# Antibody Fv variants against a LuxR family transcriptional regulator

The target was a LuxR family transcriptional regulator from Actinomycetes.

Target sequence: MTTPPTAPLLSRQDLTLLSLIAGGLQLDVVARRLGVSERTLRRRVRRVCDRIGVIAPIEAVVWAVRRGLI

Starting Fv, with each chain numbered sequentially: VH: EVQLLESGGGLVQPGGSLRLSCAVSGISIDDIILNWVRQAPGKGLEWIGIILDAGNINYATWAKGRFTISRDNSKNTVYLQMNSLRAEDTAVYYCARLVGGVPPSSIRNLWGQGTLVTVSS VL: DIQMTQSPSSVSASVGDRVTITCQSSPSSPQILHSWYQQKPGKAPKLLIYEASNLQSGVPSRFSGSGSGTDFTLTISSLQPEDFATYYCGGLYINTAQFTFGGGTKVEIK

Structure prediction before any mutation:
Amino acid sequence: MTTPPTAPLLSRQDLTLLSLIAGGLQLDVVARRLGVSERTLRRRVRRVCDRIGVIAPIEAVVWAVRRGLI
Amino acid sequence: EVQLLESGGGLVQPGGSLRLSCAVSGISIDDIILNWVRQAPGKGLEWIGIILDAGNINYATWAKGRFTISRDNSKNTVYLQMNSLRAEDTAVYYCARLVGGVPPSSIRNLWGQGTLVTVSS
Amino acid sequence: DIQMTQSPSSVSASVGDRVTITCQSSPSSPQILHSWYQQKPGKAPKLLIYEASNLQSGVPSRFSGSGSGTDFTLTISSLQPEDFATYYCGGLYINTAQFTFGGGTKVEIK
């Protein structure tokens, strides 16, 4: 039996995706750069928004910037 | 309309074990972060641990080793396995969402009703 | 684990009074999600304030939260009879997804 790994609320991947959105990249470009489908990207963005309690992706970007996470 | 319902509490002798359930409705457990919290009679709230929507689990330092969080996606249920129970583990146990706010129609119950665990001979 | 120091442990006040409850996090960090909960006897807690200052839907506007650095406050601007309850602060550390409650503040109405 292995000890479950400890994980942050927002992963490094989550922060990278928010940084790319903050830089103005279109979602298809972000998805391609991350090696995922656009549907997977949109699901990840929605998960981030739900975790921190915001509705729109831009709110999540602002939230992360204000906290020095990106 | 997310709802959380704890069950599995009851009377247990010291040294015994119990498994608590948190049945989740209105959302997949793959899409919500859930916490276990307890409250001894007349005492404050005490955080036990969290299971992230990706399945990762973190515990309070005092809970490691005796308490184990798990989930069963087929039943949309999160569990708290408690072992080597002591009198000080007597409490109401809650499952709860402790992060963020959403429109009221989608989150009617951020906390379950709680289930009482009594550890006594 | 996060340390959450909440004060006072109790307060006795009259209807209409302003009540302020404070909570201090250690370590101090903008990476802590800070919240406030109300609990009435025999009931599960209810979320009042999330992310330090955001009012949860359905919570009366007499409740407000603020915070910077180490200190976070809950203010009830004009205490009402239904506000008799115990209040808890909470903090979720983003980097470890660990949570801690403060010790609680019992608000008694004279």
């Amino acid at each position: 039996m292995t000890t479950p790994p400890t994980a942050p609320l927002l992963s490094r991947q989550d922060l990278t995706l928010l940084s790319l959105i903050a830089g103005g990249l279109q979602l298809d470009v972000v998805a391609r750069r991350l090696g995922v489908s656009e549907r997977t990207l949109r699901r990840r963005v929605r998960r981030v928004c739900d975790r921190i309690g915001v509705i729109a992706p831009i709110e999540a970007v602002v939230w992360a910037v204000r906290r020095g996470l990106i | 309309e997310v709802q959380l319902l704890e069950s599995g509490g009851g009377l247990v002798q010291p040294g015994g074990s119990l498994r608590l359930s948190c049945a989740v409705s209105g959302i997949s457990i793959d899409d919500i972060i859930l916490n276990w919290v307890r409250q001894a009679p007349g005492k404050g709230l005490e955080w036990i641990g969290i299971i992230l929507d990706a399945g990762n689990i973190n515990y309070a330092t005092w809970a490691k080793g005796r308490f184990t969080i798990s989930r069963d996606n087929s039943k949309n249920t999160v569990y708290l396995q408690m072992n080597s129970l002591r009198a000080e583990d007597t409490a109401v146990y809650y499952c709860a969402r402790l992060v963020g706010g959403v429109p009221p129609s989608s989150i009617r119950n951020l906390w379950g009703q709680g289930t009482l665990v009594t550890v006594s001979s | 684990d996060i340390q959450m120091t909440q004060s006072p442990s109790s307060v006795s006040a009259s209807v209409g009074d302003r009540v302020t409850i404070t909570c201090q996090s250690s370590p101090s960090s903008p990476q802590i999600l800070h919240s406030w909960y109300q609990q009435k006897p025999g009931k599960a807690p209810k979320l009042l304030i999330y992310e330090a200052s955001n009012l949860q839907s359905g919570v009366p506007s007499r409740f407000s939260g603020s915070g910077s650095g180490t200190d976070f406050t809950l203010t009830i601007s004009s205490l009402q009879p239904e506000d008799f309850a115990t209040y808890y602060c909470g903090g979720l550390y983003i980097n470890t997804a660990q949570f801690t409650f403060g010790g609680g503040t019992k608000v008694e109405i004279k």

All structures and binding effects described here were predicted by computation, not measured.

## Heavy chain: CDR-H2 and CDR-H1

Heavy I57T weakened predicted binding relative to the starting design, which remained the template (the best design so far, on which each variant was built). Heavy Ile57, in CDR-H2, had no steady contact with the target, and the threonine variant could not be placed reliably. No lost contact accounted for the result.

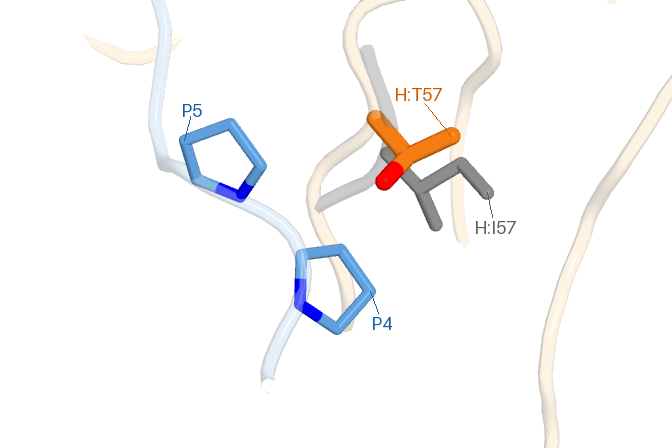
Heavy I57T near target Pro4 and Pro5, with the old side chain gray, the new one orange and target residues blue. Dashes in these pictures mark polar contacts in a single prediction; the description keeps to bonds found in a majority of the models.

With heavy L52V, predicted binding was weaker. Leu52 of CDR-H2 had rested against target Ala7, whereas the valine variant had no dependable binding mode. Valine is shorter and branches closer to the backbone, so it may have been unable to fill the same space.

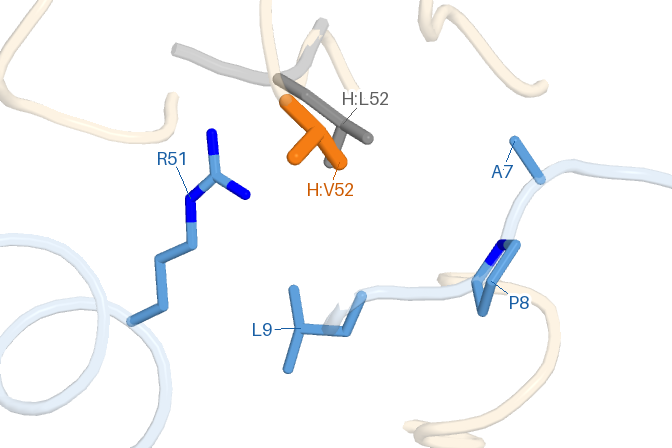
Heavy L52V with target Ala7, Pro8, Leu9 and Arg51.

Heavy D30E left predicted binding about the same and was not kept. Both aspartate and glutamate at this CDR-H1 position only grazed target Arg47, so lengthening the acid produced no salt bridge.

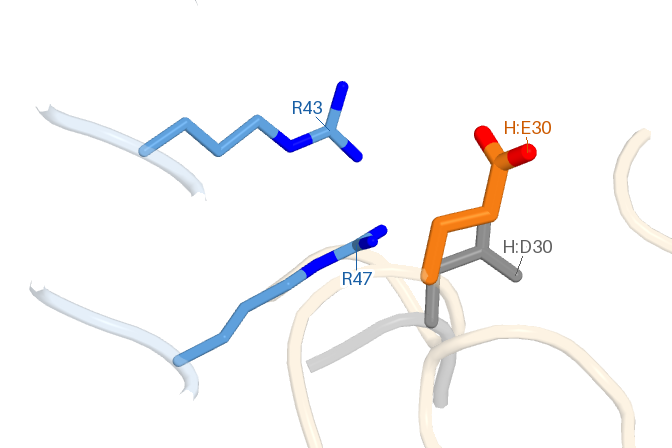
Heavy D30E with target Arg43 and Arg47.

Heavy I57F made little difference to predicted binding, and the template stood. Like isoleucine, phenylalanine stayed clear of the target. Elsewhere, heavy Leu52 gained a backbone hydrogen bond to target Arg51 and light Ala97 settled against target Leu9, without net benefit. Set beside the threonine result, this hinted that position 57 preferred a hydrophobic residue for reasons internal to the antibody.

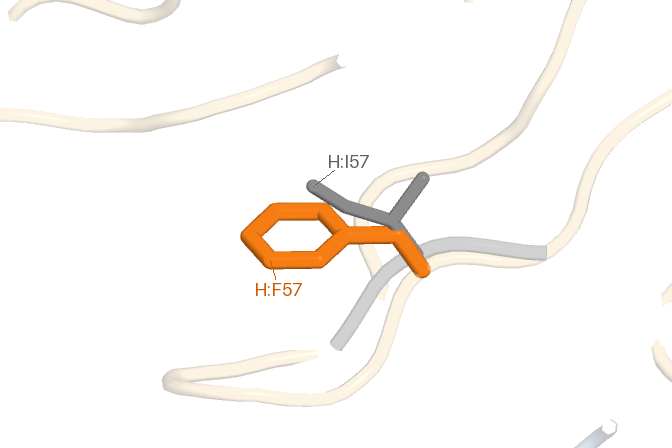
Heavy I57F, with no target residue close enough to be drawn.

## CDR-H3, CDR-H2 and CDR-L2

Predicted binding was stronger with heavy P104R, and this variant became the template. Pro104 in CDR-H3 had made no lasting contact, but arginine formed a salt bridge with target Asp50. A long, positively charged side chain able to reach that exposed acid was the likely source of the gain.

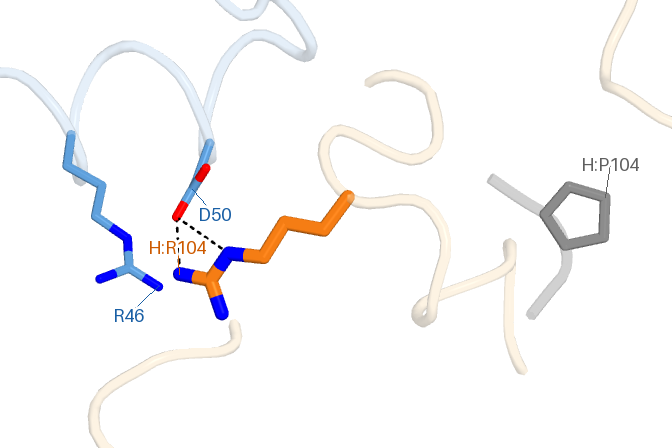
Heavy P104R with target Arg46 and Asp50, the old binder laid onto the new pose.

Heavy L52G/light E51F gave much weaker predicted binding. In the template, heavy Leu52 brushed target Ala7, Pro8, Leu9 and Arg51, while light Glu51 in CDR-L2 hydrogen-bonded to target Trp63 and formed a salt bridge with target Arg67. The variant's position on the target was uncertain. Glycine removed the leucine side chain and phenylalanine could supply neither polar interaction, so either mutation could have been responsible.

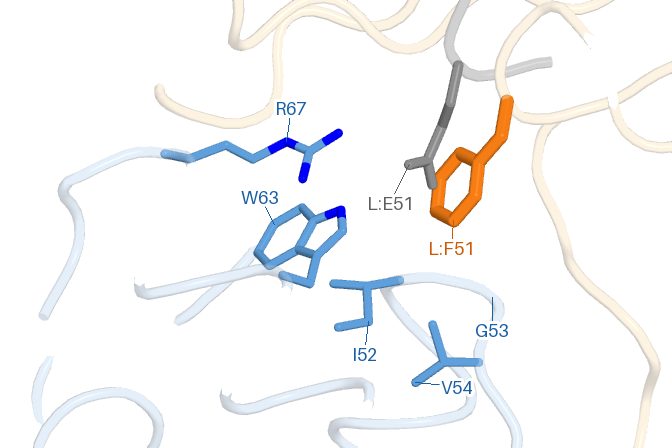
Light E51F with target Ile52, Gly53, Val54, Trp63 and Arg67.

For heavy L52T/R104F, predicted binding was far weaker. Threonine put a small polar group in place of the leucine that skimmed target residues 7 to 9 and Arg51, and phenylalanine lacked the charge that had paired heavy Arg104 with target Asp50. No reliable complex emerged, and the two effects could not be separated.

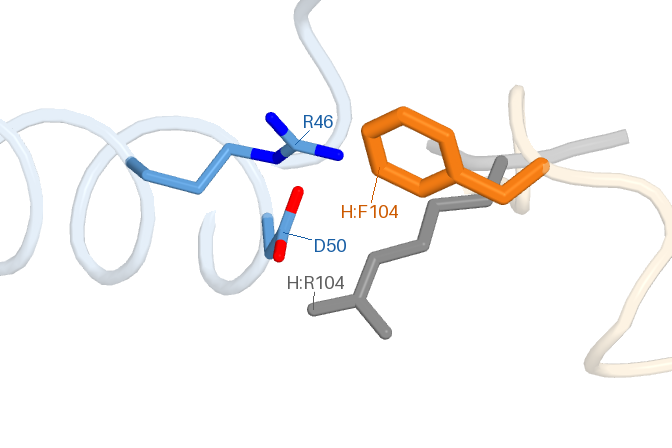
Heavy R104F with target Arg46 and Asp50.

## CDR-H1 and CDR-L1

Heavy D31G strengthened predicted binding and was carried forward with P104R. Asp31 in CDR-H1 had formed a salt bridge with target Arg43 in the starting design, but had no steady partner in the template. Glycine only just reached target Arg47, which did little to explain the gain. Removing an unpaired charge or freeing the loop backbone may have helped.

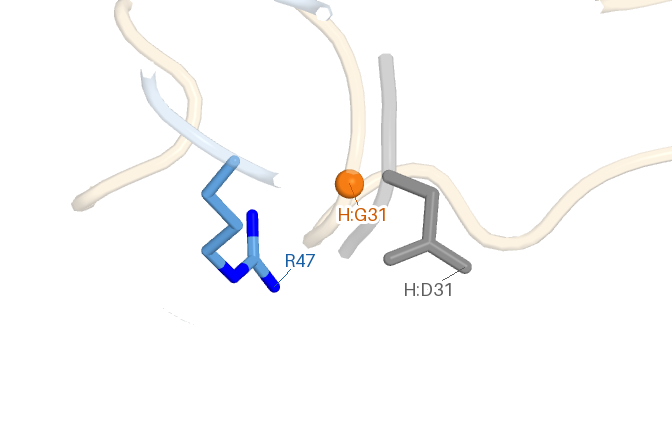
Heavy D31G with target Arg47.

Light Q31E led to weaker predicted binding. Gln31 in CDR-L1 had hydrogen-bonded to the backbone of target Arg67 and lain against target Leu69. Glutamate held neither contact, although light Leu92 picked up packing with target Leu9. The glutamine amide can donate a hydrogen bond to a backbone carbonyl and a carboxylate cannot, which probably mattered more than the positive charge nearby.

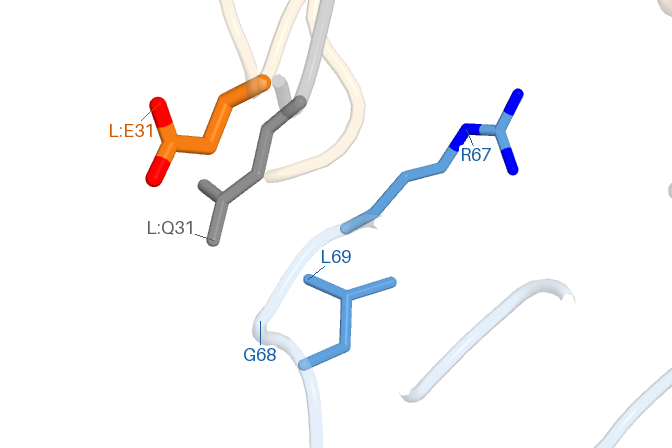
Light Q31E with target Arg67, Gly68 and Leu69.

Predicted binding became much weaker with heavy I33W/light P30S. Heavy Ile33 in CDR-H1 had packed against target Arg51, and the backbone of light Pro30 in CDR-L1 had hydrogen-bonded to target Arg67. The variant could not be positioned with confidence. Tryptophan may have been too bulky beside Arg51, or serine may have loosened the light-chain loop.

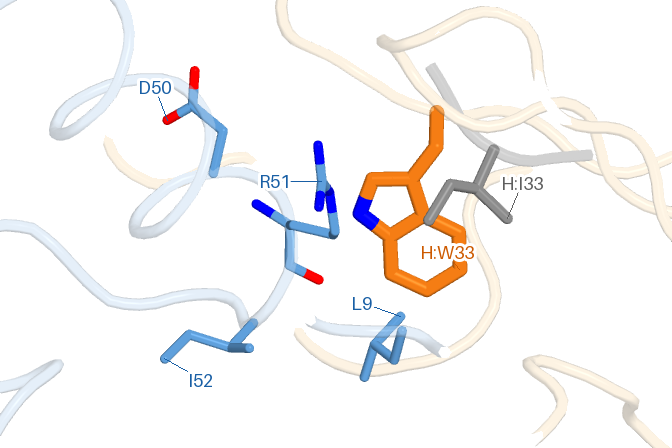
Heavy I33W with target Leu9, Asp50, Arg51 and Ile52.

## Heavy-chain loops around target Arg51

Heavy G31W/L52Y made predicted binding far weaker. Where Gly31 had grazed target Arg47, tryptophan lay against target Arg46. Where Leu52 had packed against target Ala7, tyrosine hydrogen-bonded to that residue's backbone and pressed on target Pro8, Leu9 and Arg51. These added contacts did not explain the loss, though fitting in two large rings may have strained the interface.

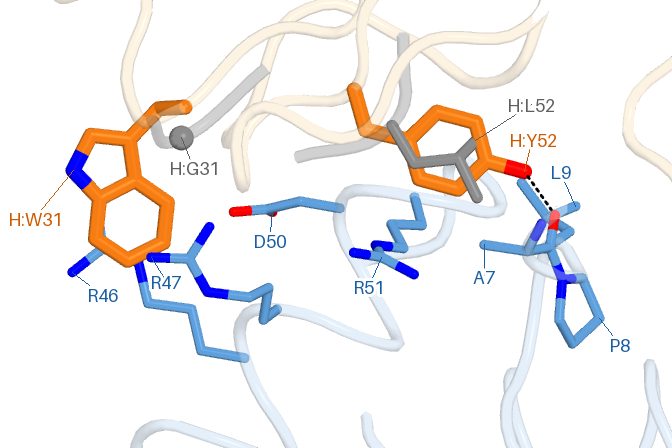
Heavy G31W/L52Y with target Ala7 to Leu9, Arg46, Arg47, Asp50 and Arg51.

Heavy D53Q/V99P also resulted in much weaker predicted binding. Asp53 in CDR-H2 had formed salt bridges with target Arg47 and Arg51, while Val99 in CDR-H3 had only a glancing contact with Arg51. The variant yielded no trustworthy pose. Losing the negative charge between two arginines was a plausible cause, but proline could also have distorted CDR-H3.

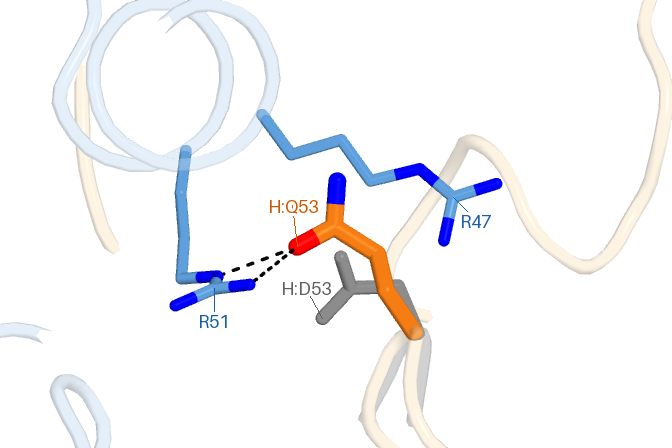
Heavy D53Q with target Arg47 and Arg51.

## Light chain: CDR-L1 and CDR-L3

Light P30Y/N95T weakened predicted binding. The backbone hydrogen bond from Pro30 to target Arg67 disappeared, and tyrosine found no steady contact. In CDR-L3, Asn95 had skimmed target Thr6, Ala7, Pro8 and Leu69, whereas threonine brushed only Pro8. Both sites lost contact, so neither could be singled out.

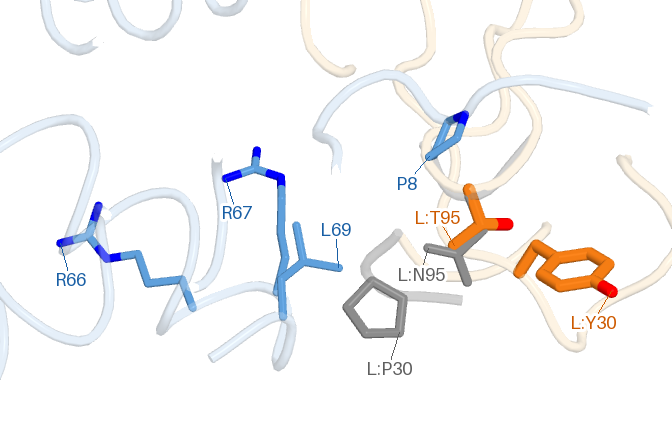
Light P30Y/N95T with target Pro8, Arg66, Arg67 and Leu69.

With heavy P103A/light L33R, predicted binding was far weaker. Heavy Pro103 in CDR-H3 had been only marginally in touch with target Gly53, while light Leu33 in CDR-L1 had packed against target Trp63 and Arg67. The variant's binding mode was unresolved. Replacing a hydrophobic contact with a positive charge beside Arg67 was a likely penalty, though alanine might also have altered CDR-H3.

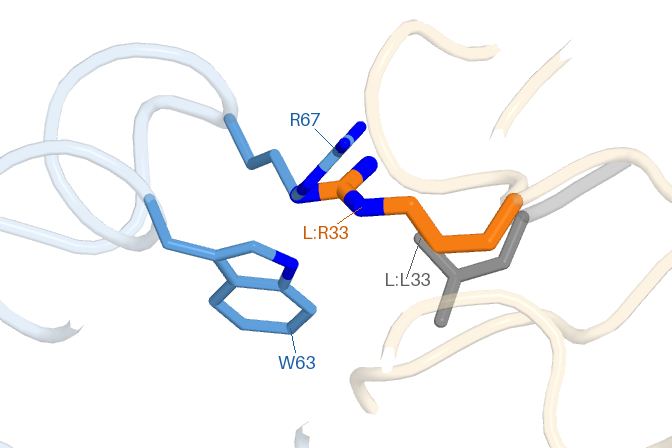
Light L33R with target Trp63 and Arg67, the variant laid onto the earlier design's pose.

Predicted binding was essentially unchanged by light P30N, which was not adopted. Asparagine lightly touched target Arg66 and Arg67, and the backbone hydrogen bond made by proline was gone. That bond therefore seemed dispensable, and its loss alone was unlikely to explain the earlier paired mutations involving this position.

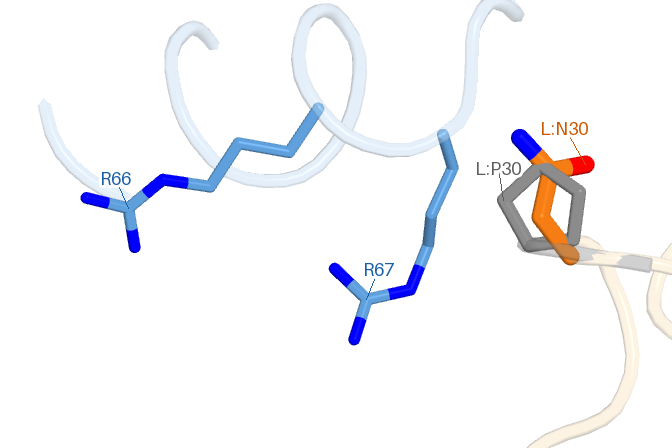
Light P30N with target Arg66 and Arg67.

Light L33P produced much weaker predicted binding. Proline kept the packing against target Arg67 but lost leucine's contact with target Trp63, and light Gln31 lost its hydrogen bond to the Arg67 backbone. The short ring probably failed to reach the tryptophan and may have reshaped CDR-L1. As a single mutation, it showed directly that the model was sensitive to this position.

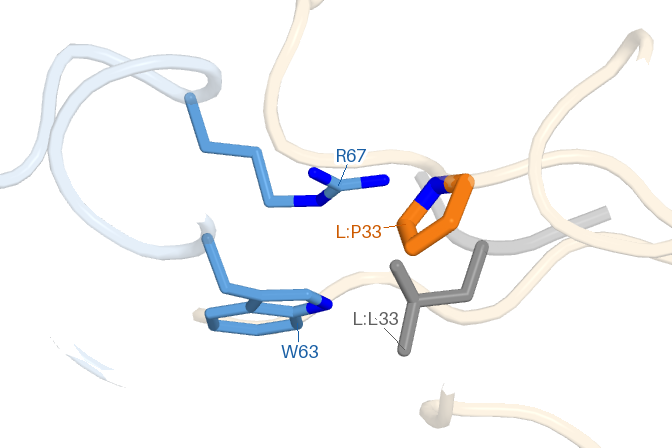
Light L33P with target Trp63 and Arg67.

## CDR-H1 at target Asp50 and Arg51

Heavy I32R/I33D gave stronger predicted binding and became the template. Ile32 had no steady contact, but Arg32 lay against target Asp50 and formed a salt bridge with it. Asp33 kept isoleucine's packing against target Arg51 and added a salt bridge, although it sat close to the like charge of Asp50.

Nearby, heavy Gly31 gained a backbone hydrogen bond to target Arg51, heavy Leu52 packed against the same residue, and heavy Arg97 formed a salt bridge with target Asp50. Light Gln31 lost its packing with target Leu69. The new pair complemented two adjacent, opposite target charges, and the arginines may have offset the repulsion between the acids. Neither mutation was tested alone, so the credit belonged to the pair.

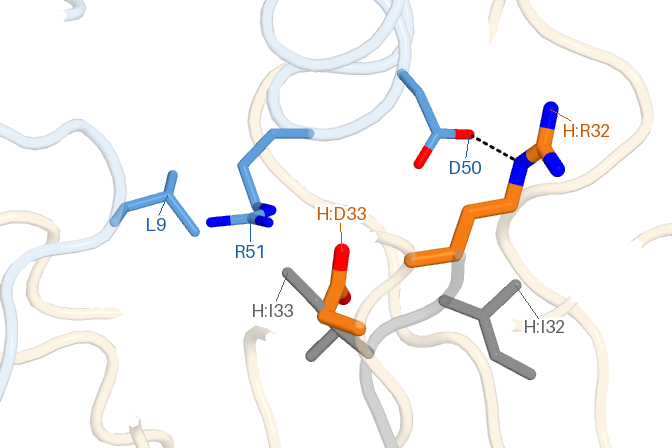
Heavy I32R/I33D with target Leu9, Asp50 and Arg51.

## The resulting Fv

The best design carried heavy D31G/I32R/I33D/P104R and an unchanged light chain. Its predicted binding was far stronger than that of the starting design, and its interface was modelled with confidence. Heavy Arg104 no longer showed a steady salt bridge with target Asp50, which was paired instead with heavy Arg32 and Arg97.

Final sequence: VH: EVQLLESGGGLVQPGGSLRLSCAVSGISIDGRDLNWVRQAPGKGLEWIGIILDAGNINYATWAKGRFTISRDNSKNTVYLQMNSLRAEDTAVYYCARLVGGVPRSSIRNLWGQGTLVTVSS VL: DIQMTQSPSSVSASVGDRVTITCQSSPSSPQILHSWYQQKPGKAPKLLIYEASNLQSGVPSRFSGSGSGTDFTLTISSLQPEDFATYYCGGLYINTAQFTFGGGTKVEIK

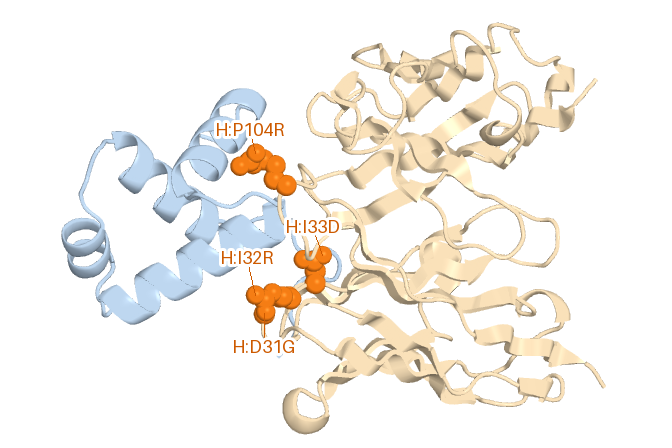
The whole final complex, with the target pale blue, the binder pale orange and side chains that differ from the start as orange spheres.

## What the target wants from a binder

At target Asp50 and Arg51, the predictions favored complementary charges: arginines at heavy 32 and 97 for the aspartate, and aspartates at heavy 33 and 53 for the arginine. They also favored arginine over proline at heavy 104, and glycine over aspartate at heavy 31.

At target Trp63 and Arg67, the predictions favored retaining a hydrophobic leucine at light 33 and a neutral hydrogen-bond donor, glutamine, at light 31. Light Glu51 supplied an acid that engaged both target residues, although it was never mutated alone.

Along target Thr6 to Leu9, the modelled interface relied on close packing and backbone hydrogen bonds, notably from heavy Asn58 and light Ile94. Leucine was the preferred residue at heavy 52, where every variant with a replacement had weaker predicted binding, though only valine was tested in isolation.

The predictions argued against proline at light 33, glutamate at light 31, valine at heavy 52 and threonine at heavy 57. On the less direct evidence of paired mutations, they also disfavored large aromatics at heavy 31, 33 and 52, a positive charge at light 33, and removal of the acids at heavy 53 and light 51. Heavy D30E, heavy I57F and light P30N were tolerated but brought no predicted gain.